User: I'm looking at a nanobody, a single-domain antibody of 121 residues, modelled against a phasin family protein from Hyphomicrobiales. The stretch of target used here may be only one domain of the full protein. Both chains are numbered sequentially from their first residue.
Target sequence: MAYGKLSENGLKTAIDQTKEAIQRGHDLLKTVAEKPTTKGLELVAASTPLLIEKLEQDLAKLEKALEKKSKA
Starting nanobody: QVQLVESGGGLVQAGGSLRLSCAASGFTLSDYVAYWYRQAPGKEREWVAAISSSGRTIRYADSVKGRFTISRDNAKNTVYLQMNSLKPEDTAVYYCNVLSVDGSGGFPNYWGQGTQVTVSA

Backbone model:
């Protein structure tokens, strides 16, 4: 995703949304760990950490892009 | 157009090996978590393996741990499944699936058409 086209406020919004998505991923992992496991929940438990990793990579790129715009 | 295409399936004797490939066109796999699933006749589709977009994090279903290896080559836009020590119970159609997520709540996702793996006793 090309973050250089977003305004400073656009980057701040994307950062907030991404942080919220990461938190939802962590909350889901907590819920799955507290419930009886089925095959459907096994996939969620396996998949959610990988999706969180992707979101964390996005967050790092967004924060770098915001830093560049704030210094300009 | 957007497409995922699996290849590398076939007939193999028990104890043998196969390597499946999943090639993407029309989009870039480096933004996607990748999965292999399989479906045997008369059974529900089941998850086999998952690999993160960077390739750093990998997960396997218990039934294939130690025998199957998922990998990716993002420069070639391709995901692989190396299957060793194959058993008749591994006989299935194998599907490639990729999934992403963004902060706005989208979950873009694509499936391949499947490739048949048949393991004879």
């Amino acid at each position: 995703m090309a973050y250089g086209k977003l305004s400073e406020n656009g980057l701040k919004t994307a950062i907030d949304q991404t942080k919220e998505a990461i938190q939802r991923g962590h909350d889901l992992l907590k819920t799955v760990a507290e419930k009886p496991t089925t095959k459907g929940l096994e996939l969620v438990a396996a998949s959610t950490p990988l999706l969180i990793e992707k979101l964390e990579q996005d967050l790092a790129k967004l924060e770098k892009a915001l830093e560049k715009k704030s210094k300009a | 157009q957007v497409q995922l295409v699996e290849s590398g399936g076939g007939l193999v004797q028990a104890g043998g090996s196969l390597r499946l490939s999943c090639a993407a066109s029309g989009f870039t796999l480096s933004d996607y978590v990748a999965y292999w699933y399989r479906q045997a006749p008369g059974k529900e589709r089941e998850w086999v393996a998952a690999i993160s977009s960077s390739g750093r994090t990998i997960r396997y279903a218990d039934s294939v741990k130690g025998r199957f290896t998922i990998s990716r080559d993002n420069a070639k836009n391709t995901v692989y499944l190396q299957m060793n020590s194959l058993k008749p119970e591994d006989t299935a159609v194998y599907y490639c699936n990729v999934l992403s997520v963004d902060g706005s709540g989208g979950f873009p996702n694509y499936w391949g058409q499947g490739t048949q793996v048949t393991v004879s006793a």
How does this starting design sit on the target?

Expert: Everything here, poses and outcomes alike, comes from a structure prediction model, and no experiment has checked it. In the model, the nanobody lies mainly along target helices. The target offers greasy side chains (L43, A46, L50, L51, L55) with polar and charged ones among them (E42, S47, E53, K54, Q57).

The binder answers with both kinds of chemistry. In CDR1, V33 packs against target L50 and L51, while Y35 packs on L43 and S47 and hydrogen-bonds to S47. In the framework, Y37 rests on L43, and W47 covers E42, L43 and A46. CDR2 is the polar part: S52, S54 and T57 all hydrogen-bond to target E53, S53 does so to Q57, and S52 and T57 also pack on L50. R59 lies against A46. In CDR3, L99 and V101 pack on L51, V101 also reaches L55, and the backbone of V101 hydrogen-bonds to K54.

User: Take S52 in CDR2 first. What does S52V do?

Expert: S52V is computed to be strongly unfavorable, so the starting design remains the running best. S52 packs on target L50 and hydrogen-bonds to target E53. Valine could still offer a greasy surface to L50, but it has no hydroxyl for E53 and is bulkier than serine. Either change may contribute. The model doesn't settle on a trustworthy placement for this variant, so its new contacts can't be read.

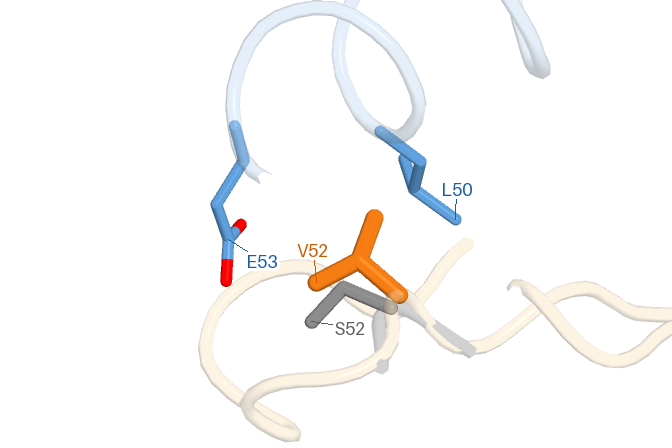
S52V in CDR2, with the old side chain in gray, the new one in orange and target residues L50 and E53 in blue, the variant laid onto the earlier design's pose. Only one of the repeated predictions is pictured each time, with dashes for its possible hydrogen bonds; a bond that most other predictions lack is treated as absent in the text.

User: What about D31F, at the CDR1 position that comes near target K54?

Expert: A large predicted loss, and the substitution is dropped. D31 makes only a light contact with K54, but the two carry opposite charges. Phenylalanine removes the negative charge and adds a large aromatic ring, which probably suits this polar edge less well. With no reliable pose for F31, that remains an inference.

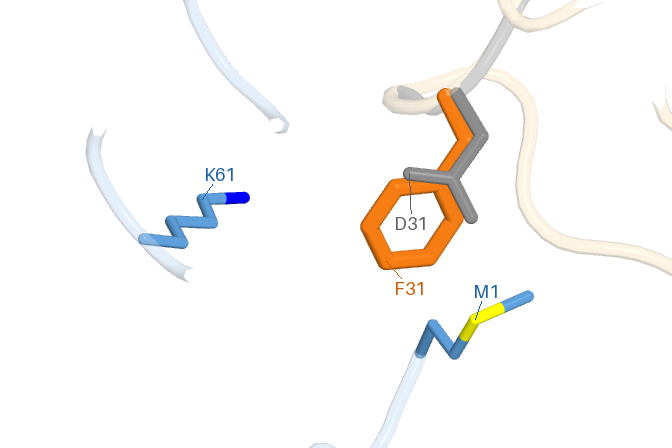
D31F in CDR1, shown with target residues M1 and K61, the variant laid onto the earlier design's pose.

User: S100 in CDR3 also sits close to K54. How does S100Q fare?

Expert: The modelled interface deteriorates, plainly though not as drastically as with the previous two variants. The running best is still the starting design. S100 just brushes target K54. Glutamine is also polar and uncharged, but much longer, so the extra length may be hard to fit where serine makes so slight a contact. The variant's pose is too uncertain to show where Q100 goes.

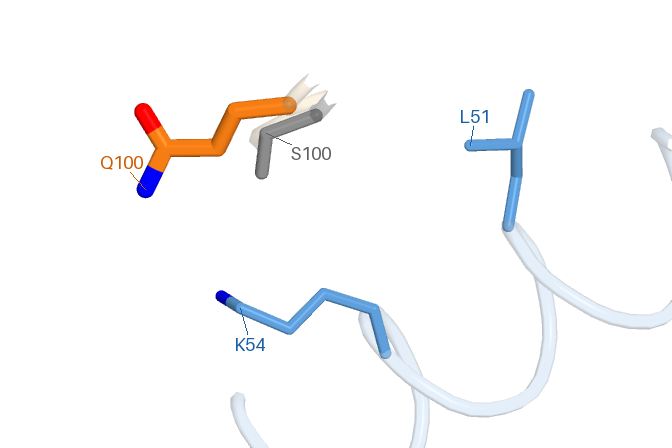
S100Q in CDR3, drawn with target residues L51 and K54.

User: Back to position 52. If valine lacks a polar group, does S52Q do any better, since glutamine can hydrogen-bond?

Expert: No, S52Q is expected to reduce affinity severely, and S52 stays. Glutamine has hydrogen-bonding groups, yet that doesn't rescue the variant. Its size is the likelier problem, because serine's contacts with target L50 and E53 are made by a very short side chain. Again the model gives no dependable placement.

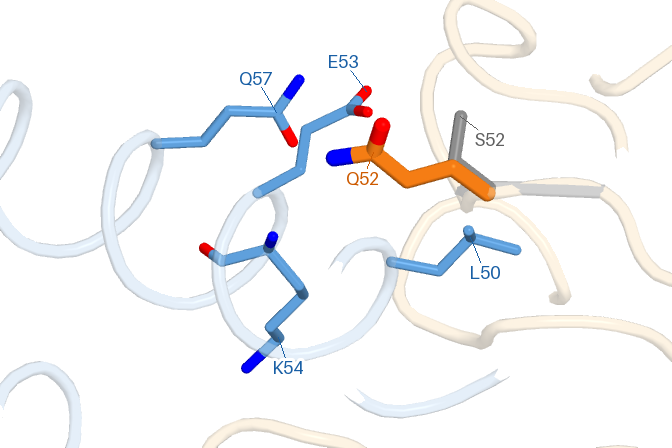
S52Q in CDR2, with target residues L50, E53, K54 and Q57, the variant laid onto the earlier design's pose.

User: Now three substitutions at once: D31V+A50H+S52G. D31 is in CDR1, and the other two are in CDR2. What happens?

Expert: This variant is strongly unfavorable in the predictions, and none of its substitutions is kept. D31 lightly touches K54, A50 lightly touches L50, and S52 both packs on L50 and hydrogen-bonds to E53. The valine gives up a negative charge, the histidine puts a ring where there was a methyl group, and the glycine has no side chain to bond with E53. Any of these could hurt, but changed together they can't be ranked, and the pose is unreliable.

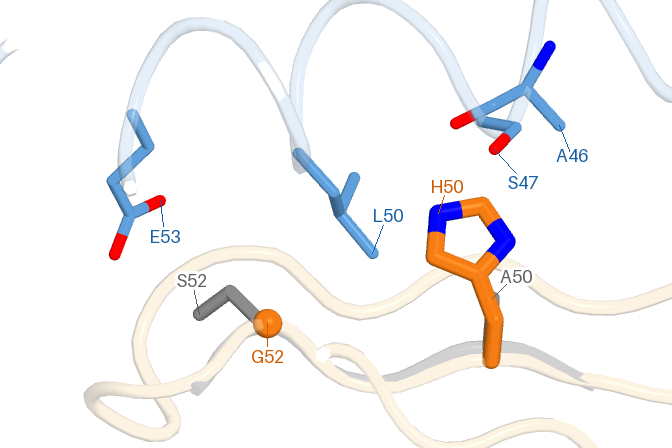
A50H and S52G in CDR2, with target residues A46, S47, L50 and E53, the variant laid onto the earlier design's pose.

User: And I51E+T57H+R59Q, all three in CDR2?

Expert: Another large predicted loss, leaving the starting design in place. I51 grazes target L50, T57 packs on L50 and hydrogen-bonds to E53, and R59 lies over A46. I51E places a negative charge near a greasy leucine, which is a plausible source of trouble. Still, the three substitutions arrive together, the model is unsure of the pose, and no single one can be blamed.

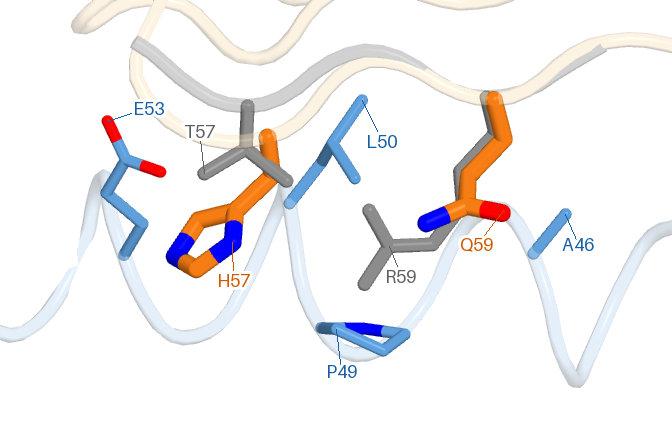
T57H and R59Q in CDR2, with target residues A46, P49, L50 and E53, the variant laid onto the earlier design's pose.

User: L99 in CDR3 packs on target L51. What does L99S do to that?

Expert: It brings a predicted gain, and L99S is carried forward as the new running best. The contact itself shrinks: leucine packs on L51, whereas serine only skims it. The gain therefore can't be read from the contacts. What they do suggest is that this greasy contact is dispensable, perhaps because V33 and V101 also pack on L51 in the starting design.

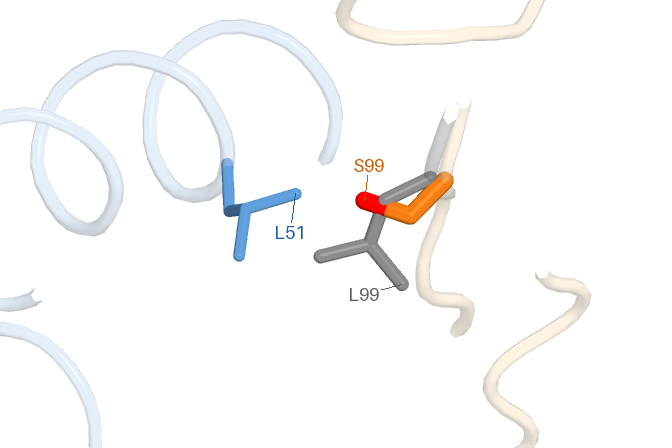
L99S in CDR3, drawn with target residue L51.

User: With S99 in place, what does S100T do next door?

Expert: S100T is computed to be unfavorable, a plain loss, so S100 stays for now. Serine and threonine both make slight contacts with target L51 and K54, so the listed contacts don't account for the drop. Threonine keeps the hydroxyl and adds only a methyl group.

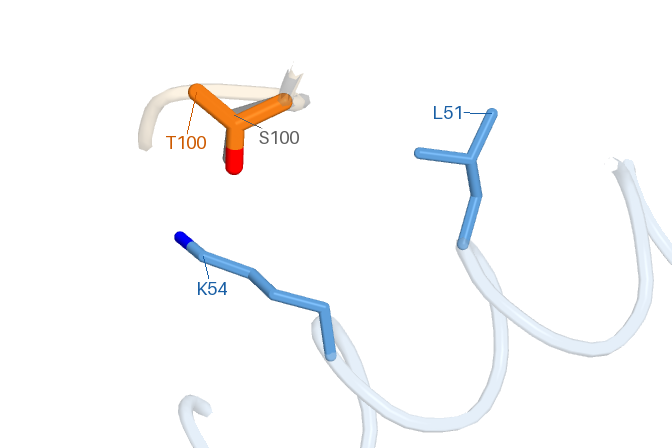
S100T in CDR3, drawn with target residues L51 and K54.

User: Consider S54G+T57I+V101G, two substitutions in CDR2 and one in CDR3.

Expert: The modelled interface deteriorates badly, and the running best keeps S54, T57 and V101. S54 hydrogen-bonds to target E53, and so does T57, which also packs on L50. V101 packs on L51 and L55, with its backbone bonded to K54. The two glycines remove a hydroxyl and a greasy side chain, so lost contacts are a reasonable suspicion. How the damage divides among the three can't be told, and the predicted pose isn't firm.

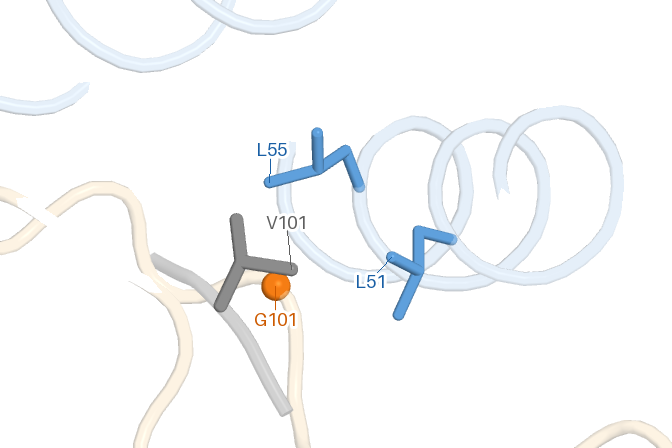
V101G in CDR3, drawn with target residues L51 and L55.

User: P108 lies further along CDR3. What does P108E change?

Expert: Essentially nothing: the prediction is level with the running best, and P108E isn't adopted. Neither proline nor glutamate holds a steady contact with the target. That fits the neutral result, since a charge that meets no partner has little to gain or lose at the interface.

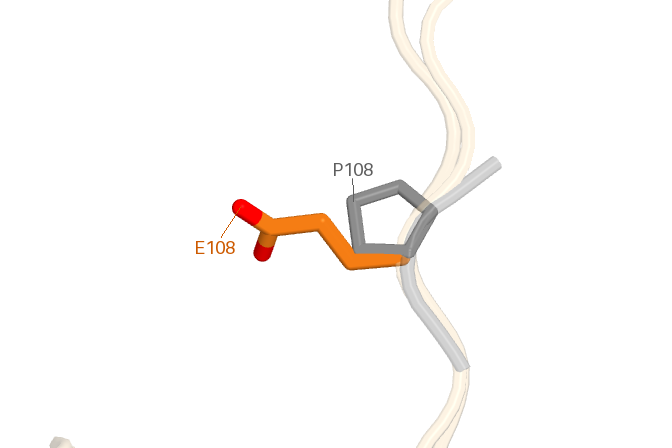
P108E in CDR3, where no target residue is close enough to be drawn.

User: Y35 in CDR1 lies against target L43 and S47. How does Y35D do?

Expert: Y35D is predicted to be a severe loss, and Y35 is retained. In the running best, the tyrosine packs on both L43 and S47. Aspartate is smaller, has no aromatic ring and carries a negative charge, so it is poorly suited to covering a leucine. That is the likely reason, although the variant has no well-defined pose to confirm it.

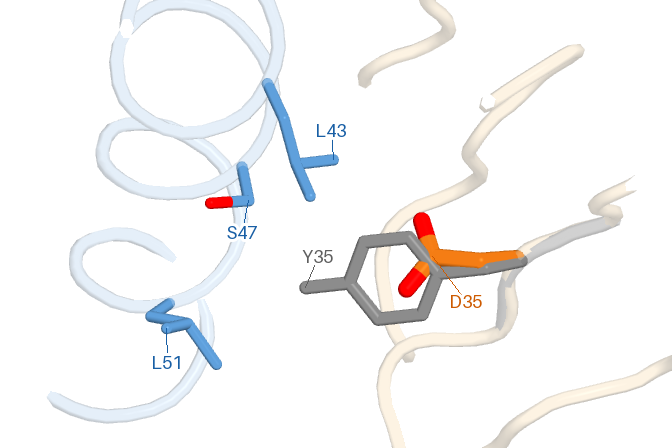
Y35D in CDR1, with target residues L43, S47 and L51, the variant laid onto the earlier design's pose.

User: G106 in CDR3 doesn't touch the target. Does G106Y matter at all?

Expert: Yes, it is expected to enhance affinity, and the running best now carries L99S and G106Y. Yet Y106 makes no steady contact with the target either, so the interface doesn't explain the gain. One possibility is that replacing flexible glycine steadies the CDR3 loop, but the contacts can't test that.

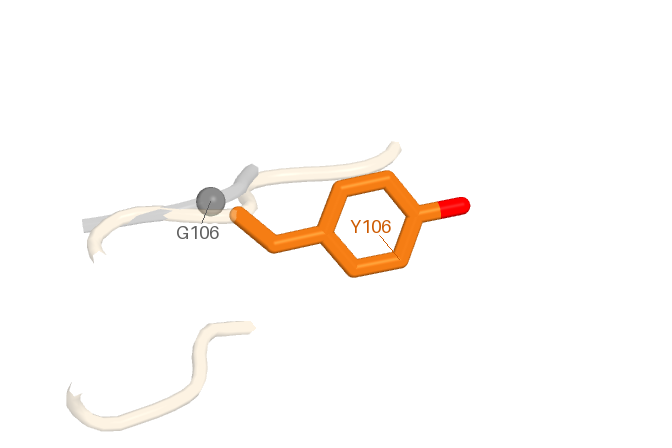
G106Y in CDR3, where no target residue is close enough to be drawn.

User: Next is T57L+S100T+P108E, which brings back two substitutions already tried singly. What comes of the combination?

Expert: A predicted gain, so all three join the running best. At position 57, threonine packs on target L50 and hydrogen-bonds to E53. Leucine gives up that bond but packs on both residues, and a larger greasy side chain plausibly suits L50. T100 keeps a slight contact with K54, and E108 still touches nothing. On earlier backgrounds S100T was unfavorable alone and P108E was neutral, which makes T57L a natural suspect. It wasn't tested alone, though, so the credit stays with the set.

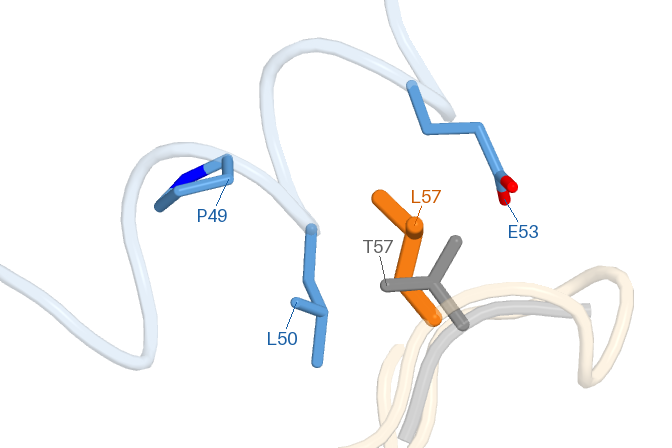
T57L in CDR2, drawn with target residues P49, L50 and E53.

User: S53 in CDR2 hydrogen-bonds to target Q57. What about S53R?

Expert: The outcome is a large predicted loss, and S53 stays. Arginine can also hydrogen-bond, but it is far longer than serine and positively charged. It probably can't take the place of a short side chain that already meets Q57. The model has no confident arrangement for R53, so what it would touch is unknown.

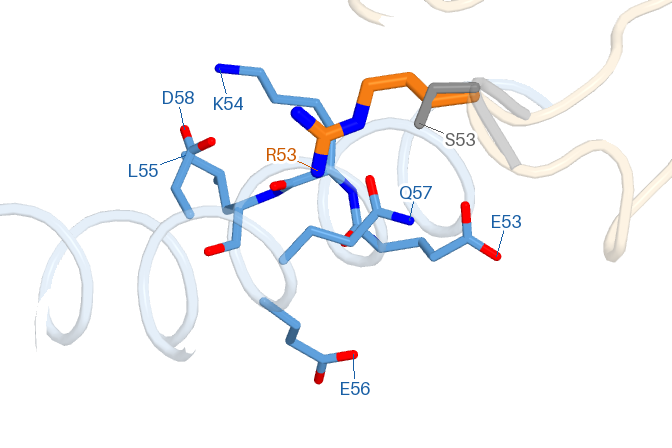
S53R in CDR2, with target residues E53, K54, L55, E56, Q57 and D58, the variant laid onto the earlier design's pose.

User: L57 now packs on L50 and E53. Does L57M change much?

Expert: Hardly: the two are predicted to be about equal, and the running best keeps leucine. M57 still packs on L50 and E53 and adds target P49. Both side chains are greasy and similar in size, which fits such a close result. The extra contact brings no clear benefit.

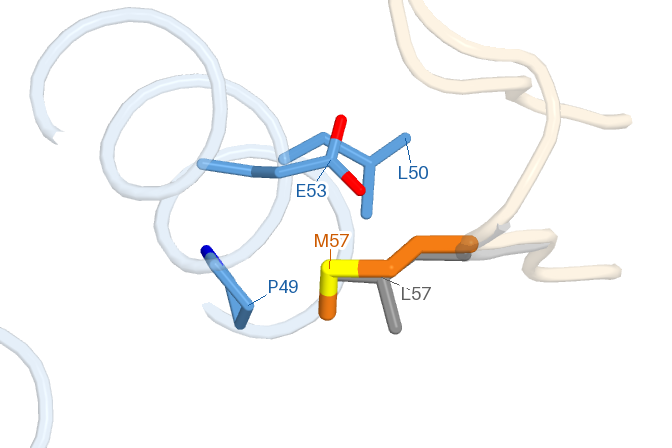
L57M in CDR2, drawn with target residues P49, L50 and E53.

User: A50 was earlier changed only as part of a set. What does A50F do by itself?

Expert: By itself, A50F is computed to be highly unfavorable, and A50 remains. Alanine lightly touches target L50. Phenylalanine is greasy too, so polarity isn't the obvious objection. Bulk is more likely, with a large ring replacing a single methyl group, though no reliable pose shows how it would sit.

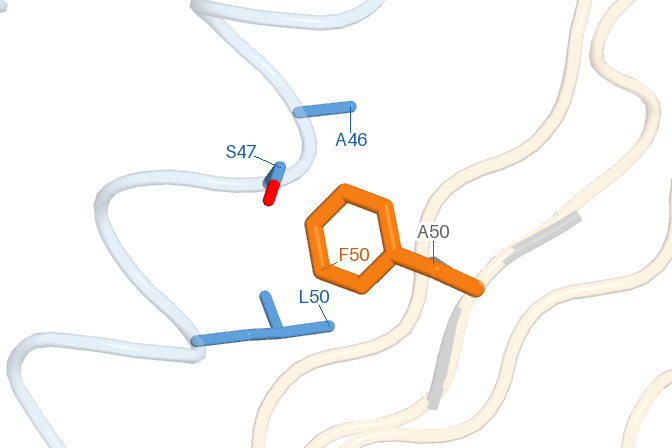
A50F in CDR2, with target residues A46, S47 and L50, the variant laid onto the earlier design's pose.

User: And S52T? Threonine keeps the hydroxyl that valine lacks.

Expert: Even so, S52T is expected to reduce affinity greatly, and S52 stays. Threonine differs from serine by just one methyl group. Since valine, glutamine and threonine all fail here, the shared feature is extra size, which suggests little spare room beside L50 and E53. The pose is again unsettled, so this is inferred rather than seen.

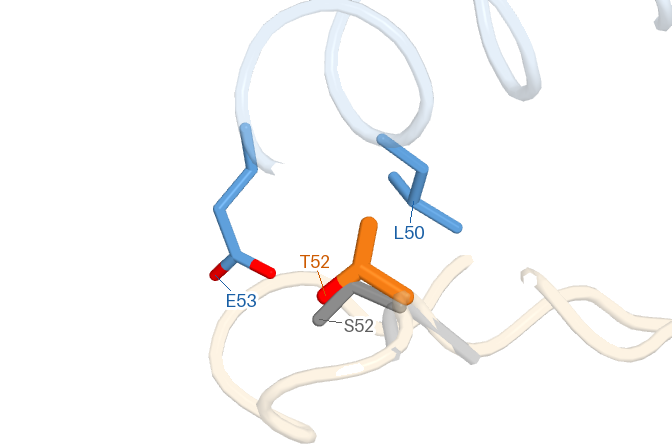
S52T in CDR2, with target residues L50 and E53, the variant laid onto the earlier design's pose.

User: Then S54H+L57W+D102W, with two substitutions in CDR2 and one in CDR3?

Expert: This variant suffers a large predicted loss, and none of it is carried forward. S54 hydrogen-bonds to target E53, L57 packs on L50 and E53, and D102 makes light contacts with M1, K54, L55 and D58. All three replacements are bulky rings, so crowding is a fair guess. They can't be separated, and the model offers no firm pose.

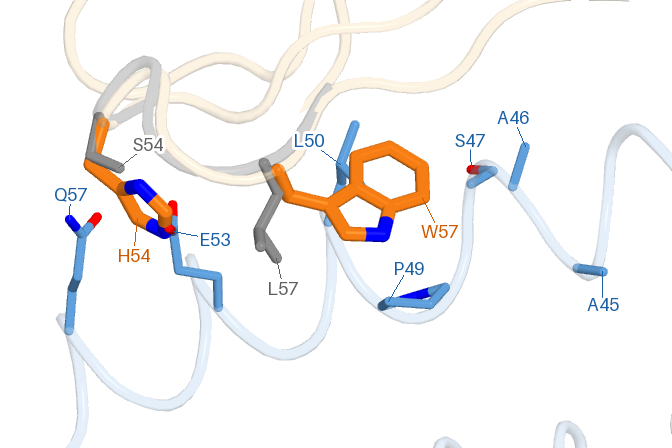
S54H and L57W in CDR2, with target residues A45, A46, S47, P49, L50, E53 and Q57, the variant laid onto the earlier design's pose.

User: Where does that leave the overall best, and how does it hold the target?

Expert: The overall best is the variant with T57L+L99S+S100T+G106Y+P108E, predicted to be far better than the starting design.
Final nanobody: QVQLVESGGGLVQAGGSLRLSCAASGFTLSDYVAYWYRQAPGKEREWVAAISSSGRLIRYADSVKGRFTISRDNAKNTVYLQMNSLKPEDTAVYYCNVSTVDGSGYFENYWGQGTQVTVSA
Its modelled interface is confident and keeps most of the original contacts. V33, S52 and L57 pack on target L50, and V33 and V101 cover L51. S52 and S54 hydrogen-bond to E53, and S53 to Q57. Y35 now packs on S47 alone, R59 reaches both A46 and L50, and E46 forms a salt bridge with K39. One blemish is D62, which lies close to target E42, and both are negatively charged.

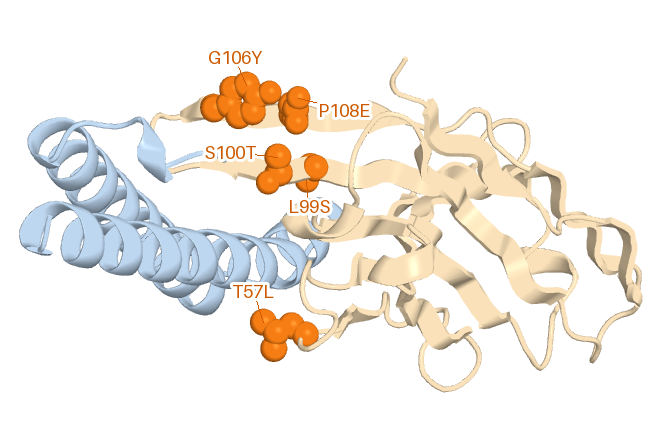
The whole final complex, with the target in pale blue, the binder in pale orange and the side chains that differ from the start as orange spheres.

User: So what does this target want from a binder?

Expert: The predictions favor small, polar side chains in the middle of CDR2. S52 should stay serine: every larger replacement tried alone does far worse, even threonine with its hydroxyl. S53 should stay short to meet Q57, as arginine fails there. S54 bonds to E53 and is best left alone, though it was changed only in sets. A50 should stay small, since phenylalanine fails even by itself.

Position 57 favors a medium-sized greasy side chain against L50: leucine and methionine come out about equal. Histidine, isoleucine and tryptophan appear only in failed sets, so their own effects are unknown.

In CDR1, the predictions favor an aromatic residue at Y35 over a small charged one, and D31, near K54, over phenylalanine. V33, Y37 and W47 supply greasy contacts but were never varied. V101 does too, and its loss was tested only within a set.

CDR3 is harder to read. L99S shows that one greasy contact with L51 can go, and G106Y helps without touching the target. S100T is unfavorable alone but part of a favorable set, so its effect may depend on its surroundings. What to avoid is clearer: bulk at positions 50, 52 and 53, and the loss of the aromatic ring at 35.